Designing a helical minibinder against an algal HMA domain

The target is an HMA (heavy-metal-associated) domain-containing protein from the Chlamydomonadales, an order of green algae, and the sequence used may represent just one domain of it.

Target sequence: MMRAGADGAEVKISIEGMMCDGCSSRIEKVLKGMESVKNVNVSLEGKVATIQLAKEAAGSPEAVAAAAALVDTINSIGFDAKLSQ

Starting binder, 92 residues: SKRRAVARVKRMVERIENEKMAEAAHREFDRALKANPTEDADEFMDAFHGAMMNYIRRARRNRARGDERGIREAREEAKRRMKRTLRRFLAQ

Backbone model:
């Protein structure tokens, strides 16, 4: 039985500065353009983005680097993002 | 219409007195962009959002040190940037 969990880690990022659906859509569009990203959910109400990495295993150095790159990318387009606990 | 939507946002921008009003203007601009699609929508959103966030950050910083003039200057700068973005959007 193959697990659908052949996917990489799940990353949660808290984001300040999302005021409307345009903001959340903008972030979603930018993150979906990143190679490491399999899926993105951006919650305007929750102020959080949940990202499914394509390959990077949870706890691996690759997942840590990918998560940092996600945060940097969101910040580069004008929001205030940090990894969520 | 695009002209009416821009005029509405411009009136909101002119009346901005605090961060919450800047946020409301941003929400109304998003509505205007959705109703009037353009190839440059991401650019206009980034510019308007950036103006709002710059104001919010500067106002927070200046309020913490009691700098009322700095708050007013940040607000007026944001209004100028927002109005510039609206002019570019309308011209599309």

The site on the target spans a loop carrying G17, M19 and C20, the adjoining helix with G22, C23, R26 and K29, and a neighbouring stretch from I77 to D80. The binder meets it with its second helix (positions 23 to 30) and third helix (positions 42 to 57). All structures and binding effects described here are predicted by computation, and none is measured. Each design adds mutations to the working design, the best one found up to that point.

The first design, K34R+H49F, ranks far worse than the starting binder. Binder K34, on the second helix, only grazes target D21 and G22, whereas H49, on the third, hydrogen-bonds to the backbone of target G17 and rests against G78 and F79. Phenylalanine keeps a ring but cannot make that bond. This is a plausible cost, although the mutant has no reliable pose and K34R may contribute.

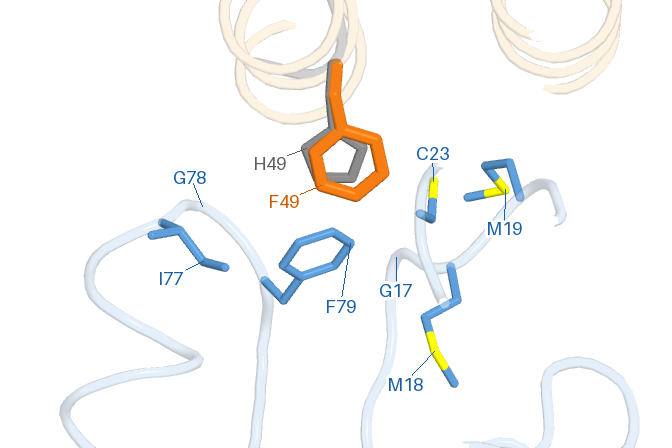
H49F laid onto the earlier design's pose near target G17, M19, G78 and F79, with the old side chain gray, the new one orange and target residues blue. Here and below, any dashes link polar atoms that lie close in one sampled model; the text follows the consensus of the predictions, so the two can differ.

R57Y is predicted to weaken binding sharply. On the binder's third helix, R57 forms a salt bridge with target D80 and a hydrogen bond to the backbone of G78. Tyrosine has neither the charge nor the flexible reach of arginine, and no convincing complex emerges. Since this is the only mutation, the loss belongs to position 57, probably through those polar contacts.

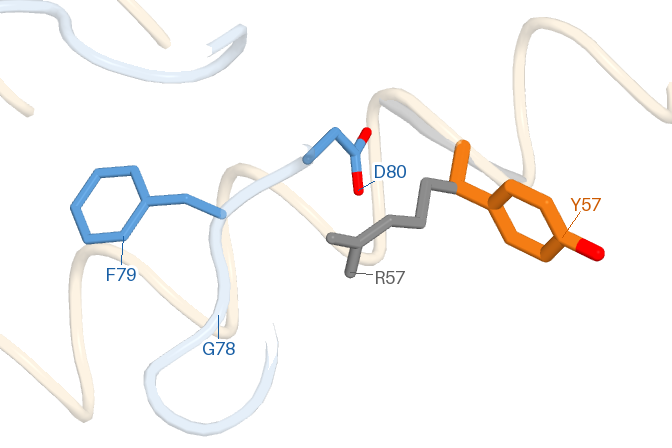
R57Y laid onto the earlier design's pose beside target G78, F79 and D80.

With D42E+M53H, predicted affinity falls steeply. Both positions lie on the binder's third helix, where D42 pairs with target R26 and K29, and M53 lies against target G17. Glutamate retains the charge but extends it farther, while histidine replaces a pliable nonpolar chain with a polar ring. Either could spoil the fit, and the binding mode is too uncertain to say which.

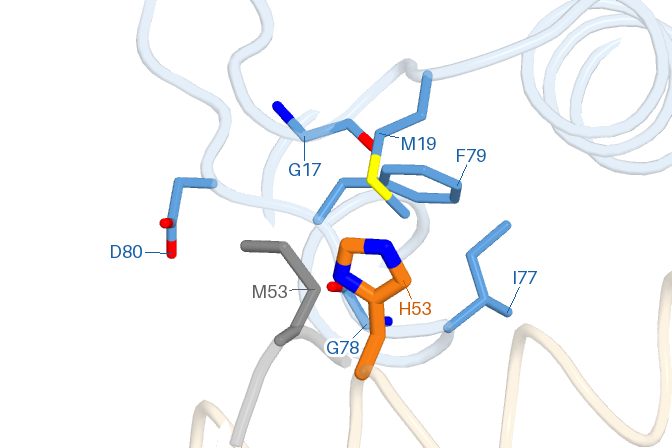
M53H near target G17, M19, G78 and F79.

H49F+M52W also ranks far below the working design. The hydrogen-bonding ring at binder position 49 is again removed, and M52, which touches target M19 from the next helical turn, becomes a bulky tryptophan. Crowding near M19 could compound the missing bond, but without a dependable pose this remains an inference.

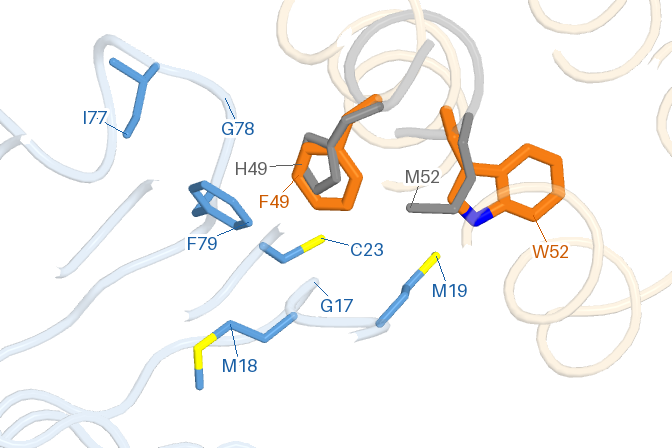
H49F and M52W near target G17, M19 and F79.

The combination H26V+M53H is predicted to destabilize the complex severely. Binder H26 contacts target M19 from the second helix, and valine is both shorter and less favourable in a helix. The mutant cannot be placed with confidence. M53H has now appeared in two large losses, which casts suspicion on a ring beside target G17, though it is never tested alone.

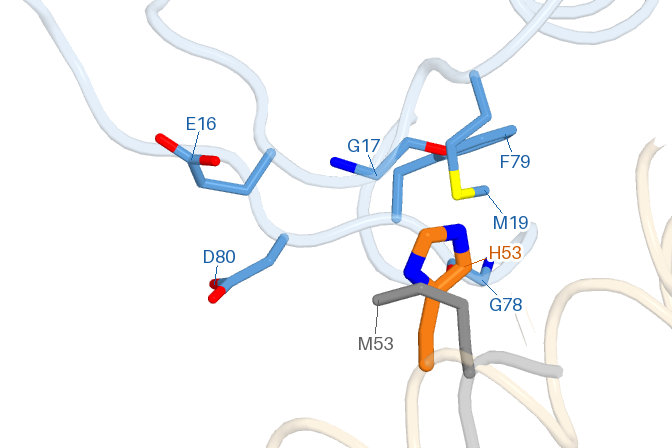
M53H beside target E16, G17 and M19.

D67N+R84E ranks better and becomes the working design. Neither binder residue has a lasting contact with the target before or after mutation: position 67 is in a loop and position 84 in the fourth helix. The one listed change at the interface is that binder H26 loses its contact with target M19. The contacts do not explain the gain, which may be an indirect effect on the binder's fold or charge distribution.

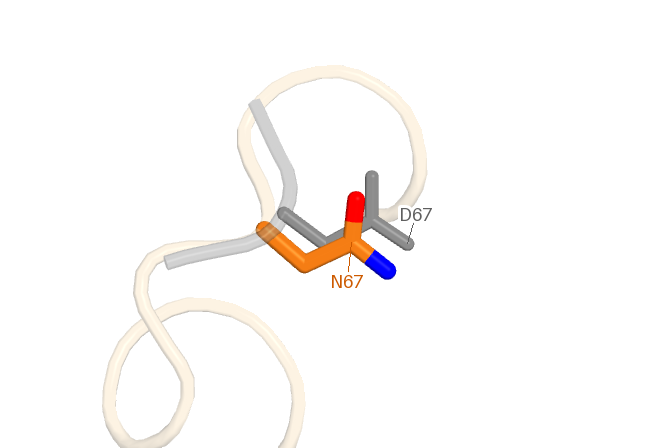
D67N on the binder, with no target residue close enough to be drawn.

Predicted affinity rises with M52A, which is also carried forward. Despite its small size, alanine on the binder's third helix still touches target M19. Binder H26 regains its own contact with M19, and H49 shifts its hydrogen bond from the backbone of target G17 to that of G78. This single mutation shows that a long side chain is unnecessary here. Alanine suits a helix and may leave M19 more room to settle between the binder's helices.

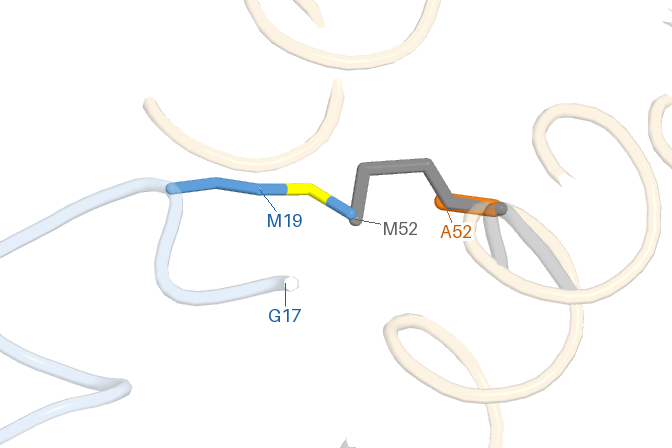
M52A near target G17 and M19.

E23W+D42T lowers predicted affinity greatly. Binder E23, on the second helix, lies against target M19, and tryptophan adds considerable bulk there. Threonine at binder position 42 cannot form the salt bridges that aspartate makes with target R26 and K29. Either change could be responsible, and no trustworthy pose is available to separate them.

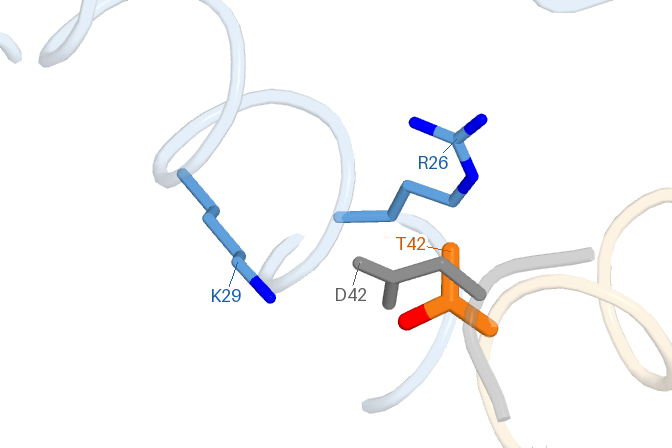
D42T beside target R26 and K29.

For D30R+M45L, the ranking is far worse. Binder D30, on the second helix, touches target C20 and hydrogen-bonds to the backbone of G22, while M45 meets G22 from the third helix. Arginine brings positive charge toward the start of a target helix, where exposed backbone NH groups tend to favour the opposite, and leucine branches where methionine can bend. Both are possible liabilities, but the mutant's placement is unresolved.

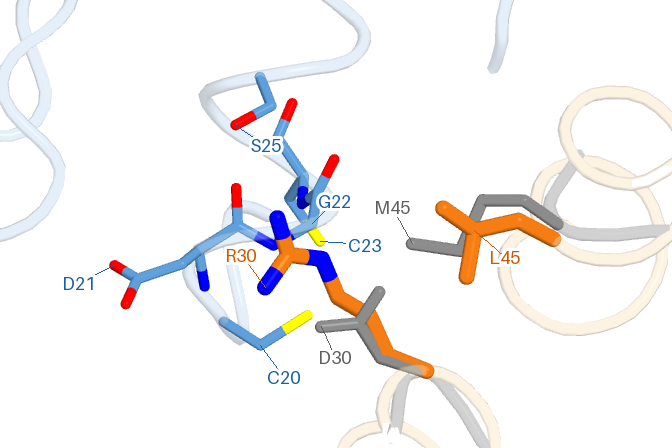
D30R and M45L laid onto the earlier design's pose near target C20, D21, G22 and C23.

D30W+M45H is predicted to stabilize the complex, and both mutations join the working design. Binder W30 gives up the aspartate's hydrogen bond but covers target C20 and G22, and H45 reaches C23 and R26 as well as G22. Binder H49 returns its hydrogen bond to target G17 and trades contact with G78 for M19, which binder R27 also touches. Glycine leaves the target backbone exposed, so flat rings may fit closely around G22 in a way that arginine and leucine do not. The gain belongs to the pair, since neither mutation is tested separately.

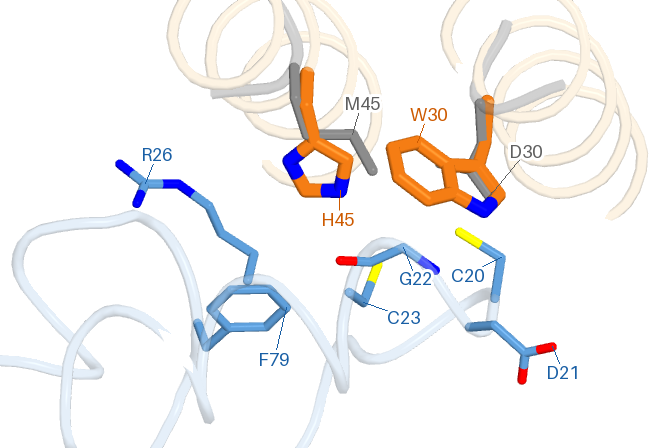
D30W and M45H around target C20, G22, C23 and R26.

N18D+E43D leaves the ranking essentially unchanged and is not retained. Binder position 18 is in a loop and position 43 on the third helix, and neither engages the target persistently in either form. Conservative changes at these positions appear to matter little.

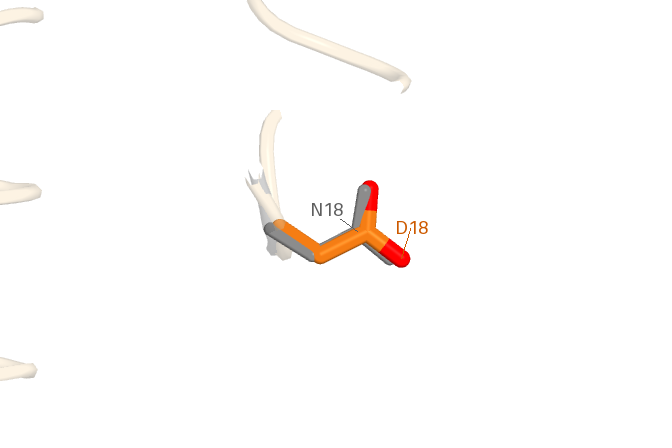
N18D on the binder, with no target residue near enough to appear.

H26L+H49Y ranks far worse. Binder L26 touches target C20 in addition to M19, and Y49 keeps a hydrogen bond to the G17 backbone while spreading over G17, M19, C23, G78 and F79. However, binder R27 and A52 both lose contact with M19. The larger ring may displace its neighbours, so broader contact at one position need not improve the whole interface. Because the G17 bond survives here, hydrogen bonding alone seems insufficient to explain the poor results with replacements of H49, and size or the accompanying mutations may matter too.

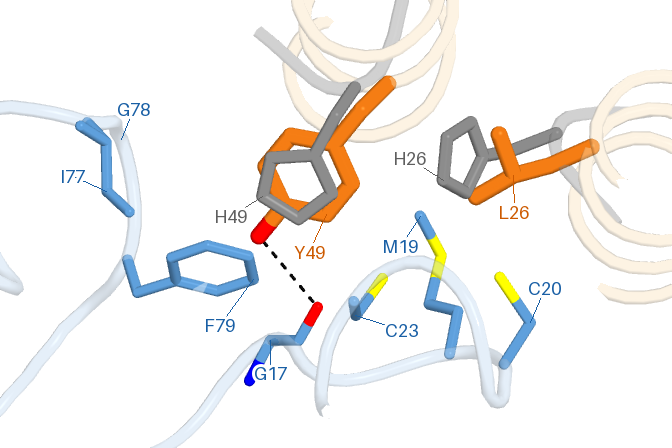
H49Y and H26L near target G17, M19, C20 and F79.

Introducing A52E+M53K is predicted to weaken binding greatly. On the binder's third helix, A52 touches target M19, and M53 now touches both G17 and M19. The mutations put charged groups against this uncharged patch, where shedding water would be costly. That is a reasonable interpretation, although the mutant yields no credible pose to confirm it.

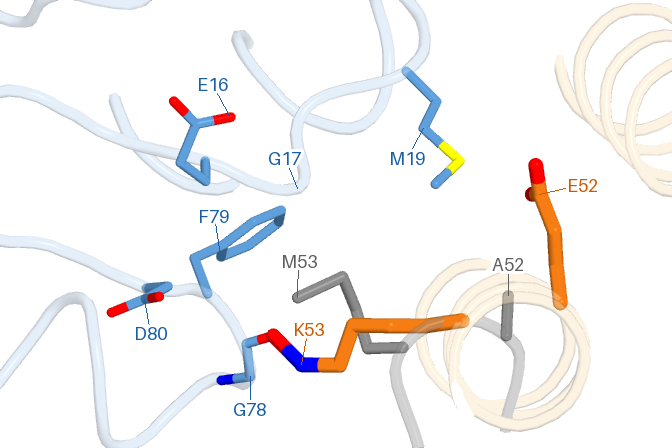
M53K and A52E near target E16, G17 and M19.

Predicted affinity falls with R27Q+R57E. On the binder's second helix, R27 lies along target M19 and C20, and glutamine exchanges this packing for a hydrogen bond to the M19 backbone. Binder E57 loses the bond to target G78 and places a negative charge near D80, replacing attraction with likely repulsion. This agrees with R57Y in favouring arginine, though R27Q may share the cost.

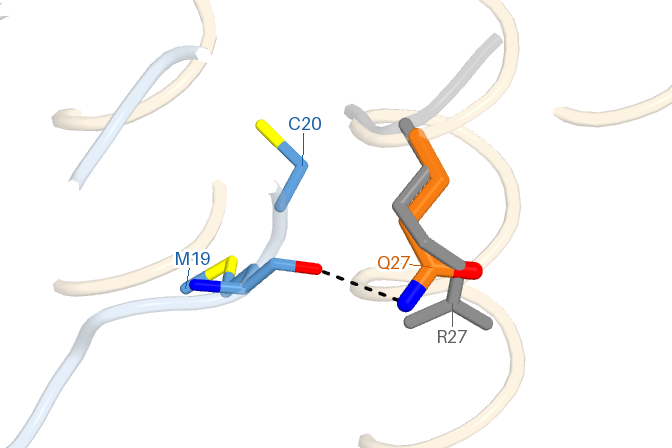
R27Q beside target M19 and C20.

E23W+A52V ranks worse than the working design. Binder W23 touches target G17 as well as M19, but V52 makes no stable contact, and binder H26, R27 and H49 all lose M19. Added bulk at one or both positions seems to disrupt the group of side chains around this methionine, at a cost the tryptophan's extra contact does not repay.

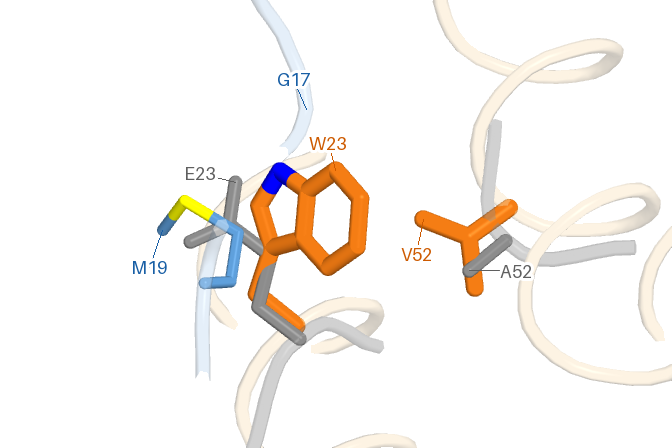
E23W and A52V near target G17 and M19.

The pair E23D+R27A is predicted to destabilize the complex. Binder D23 still reaches target M19, but A27 leaves M19 and only brushes C20. The likelier cause is loss of the arginine's long aliphatic stem as a packing surface, consistent with R27Q, although shortening E23 may also count.

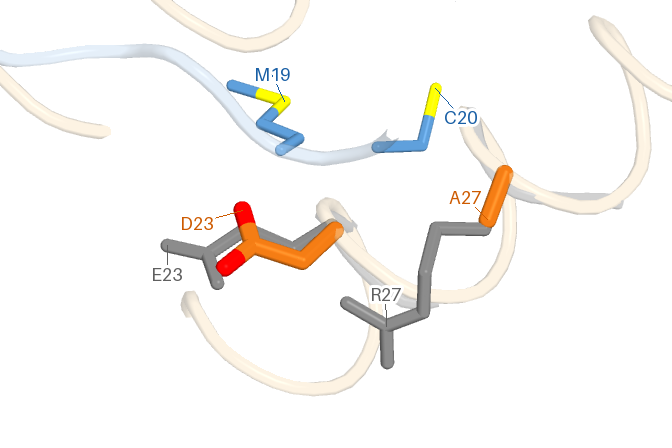
R27A and E23D beside target M19 and C20.

The best design overall carries D30W+M45H+M52A+D67N+R84E. It ranks far better than the starting binder, and its interface is predicted with confidence.

Final sequence: SKRRAVARVKRMVERIENEKMAEAAHREFWRALKANPTEDADEFHDAFHGAAMNYIRRARRNRARGNERGIREAREEAKRRMKETLRRFLAQ

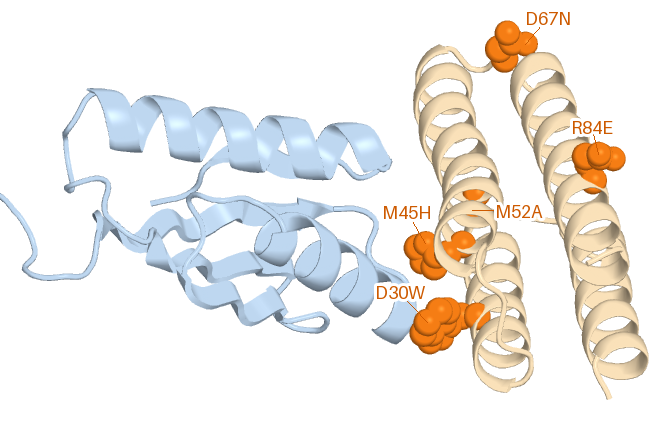
The whole final complex, with the target pale blue, the binder pale orange and side chains that differ from the start shown as orange spheres.

The predictions favour a binder that surrounds target M19 with several well-fitted side chains: E23, H26, a long R27, H49, a small A52 and a flexible, nonpolar M53. They favour the ring pair W30 and H45 over target C20, G22 and C23, with H49 hydrogen-bonding to the nearby backbone. Complementary charges flank this centre, with binder D42 and D46 facing target R26, D42 also reaching K29, and binder R57 meeting target D80 and the G78 backbone. The clearest single-mutation evidence supports alanine at 52 and arginine at 57. Paired mutations argue more tentatively against extra bulk at binder positions 23, 49 and 52, charge at 52 and 53, histidine at 53, shortening R27 and altering D42.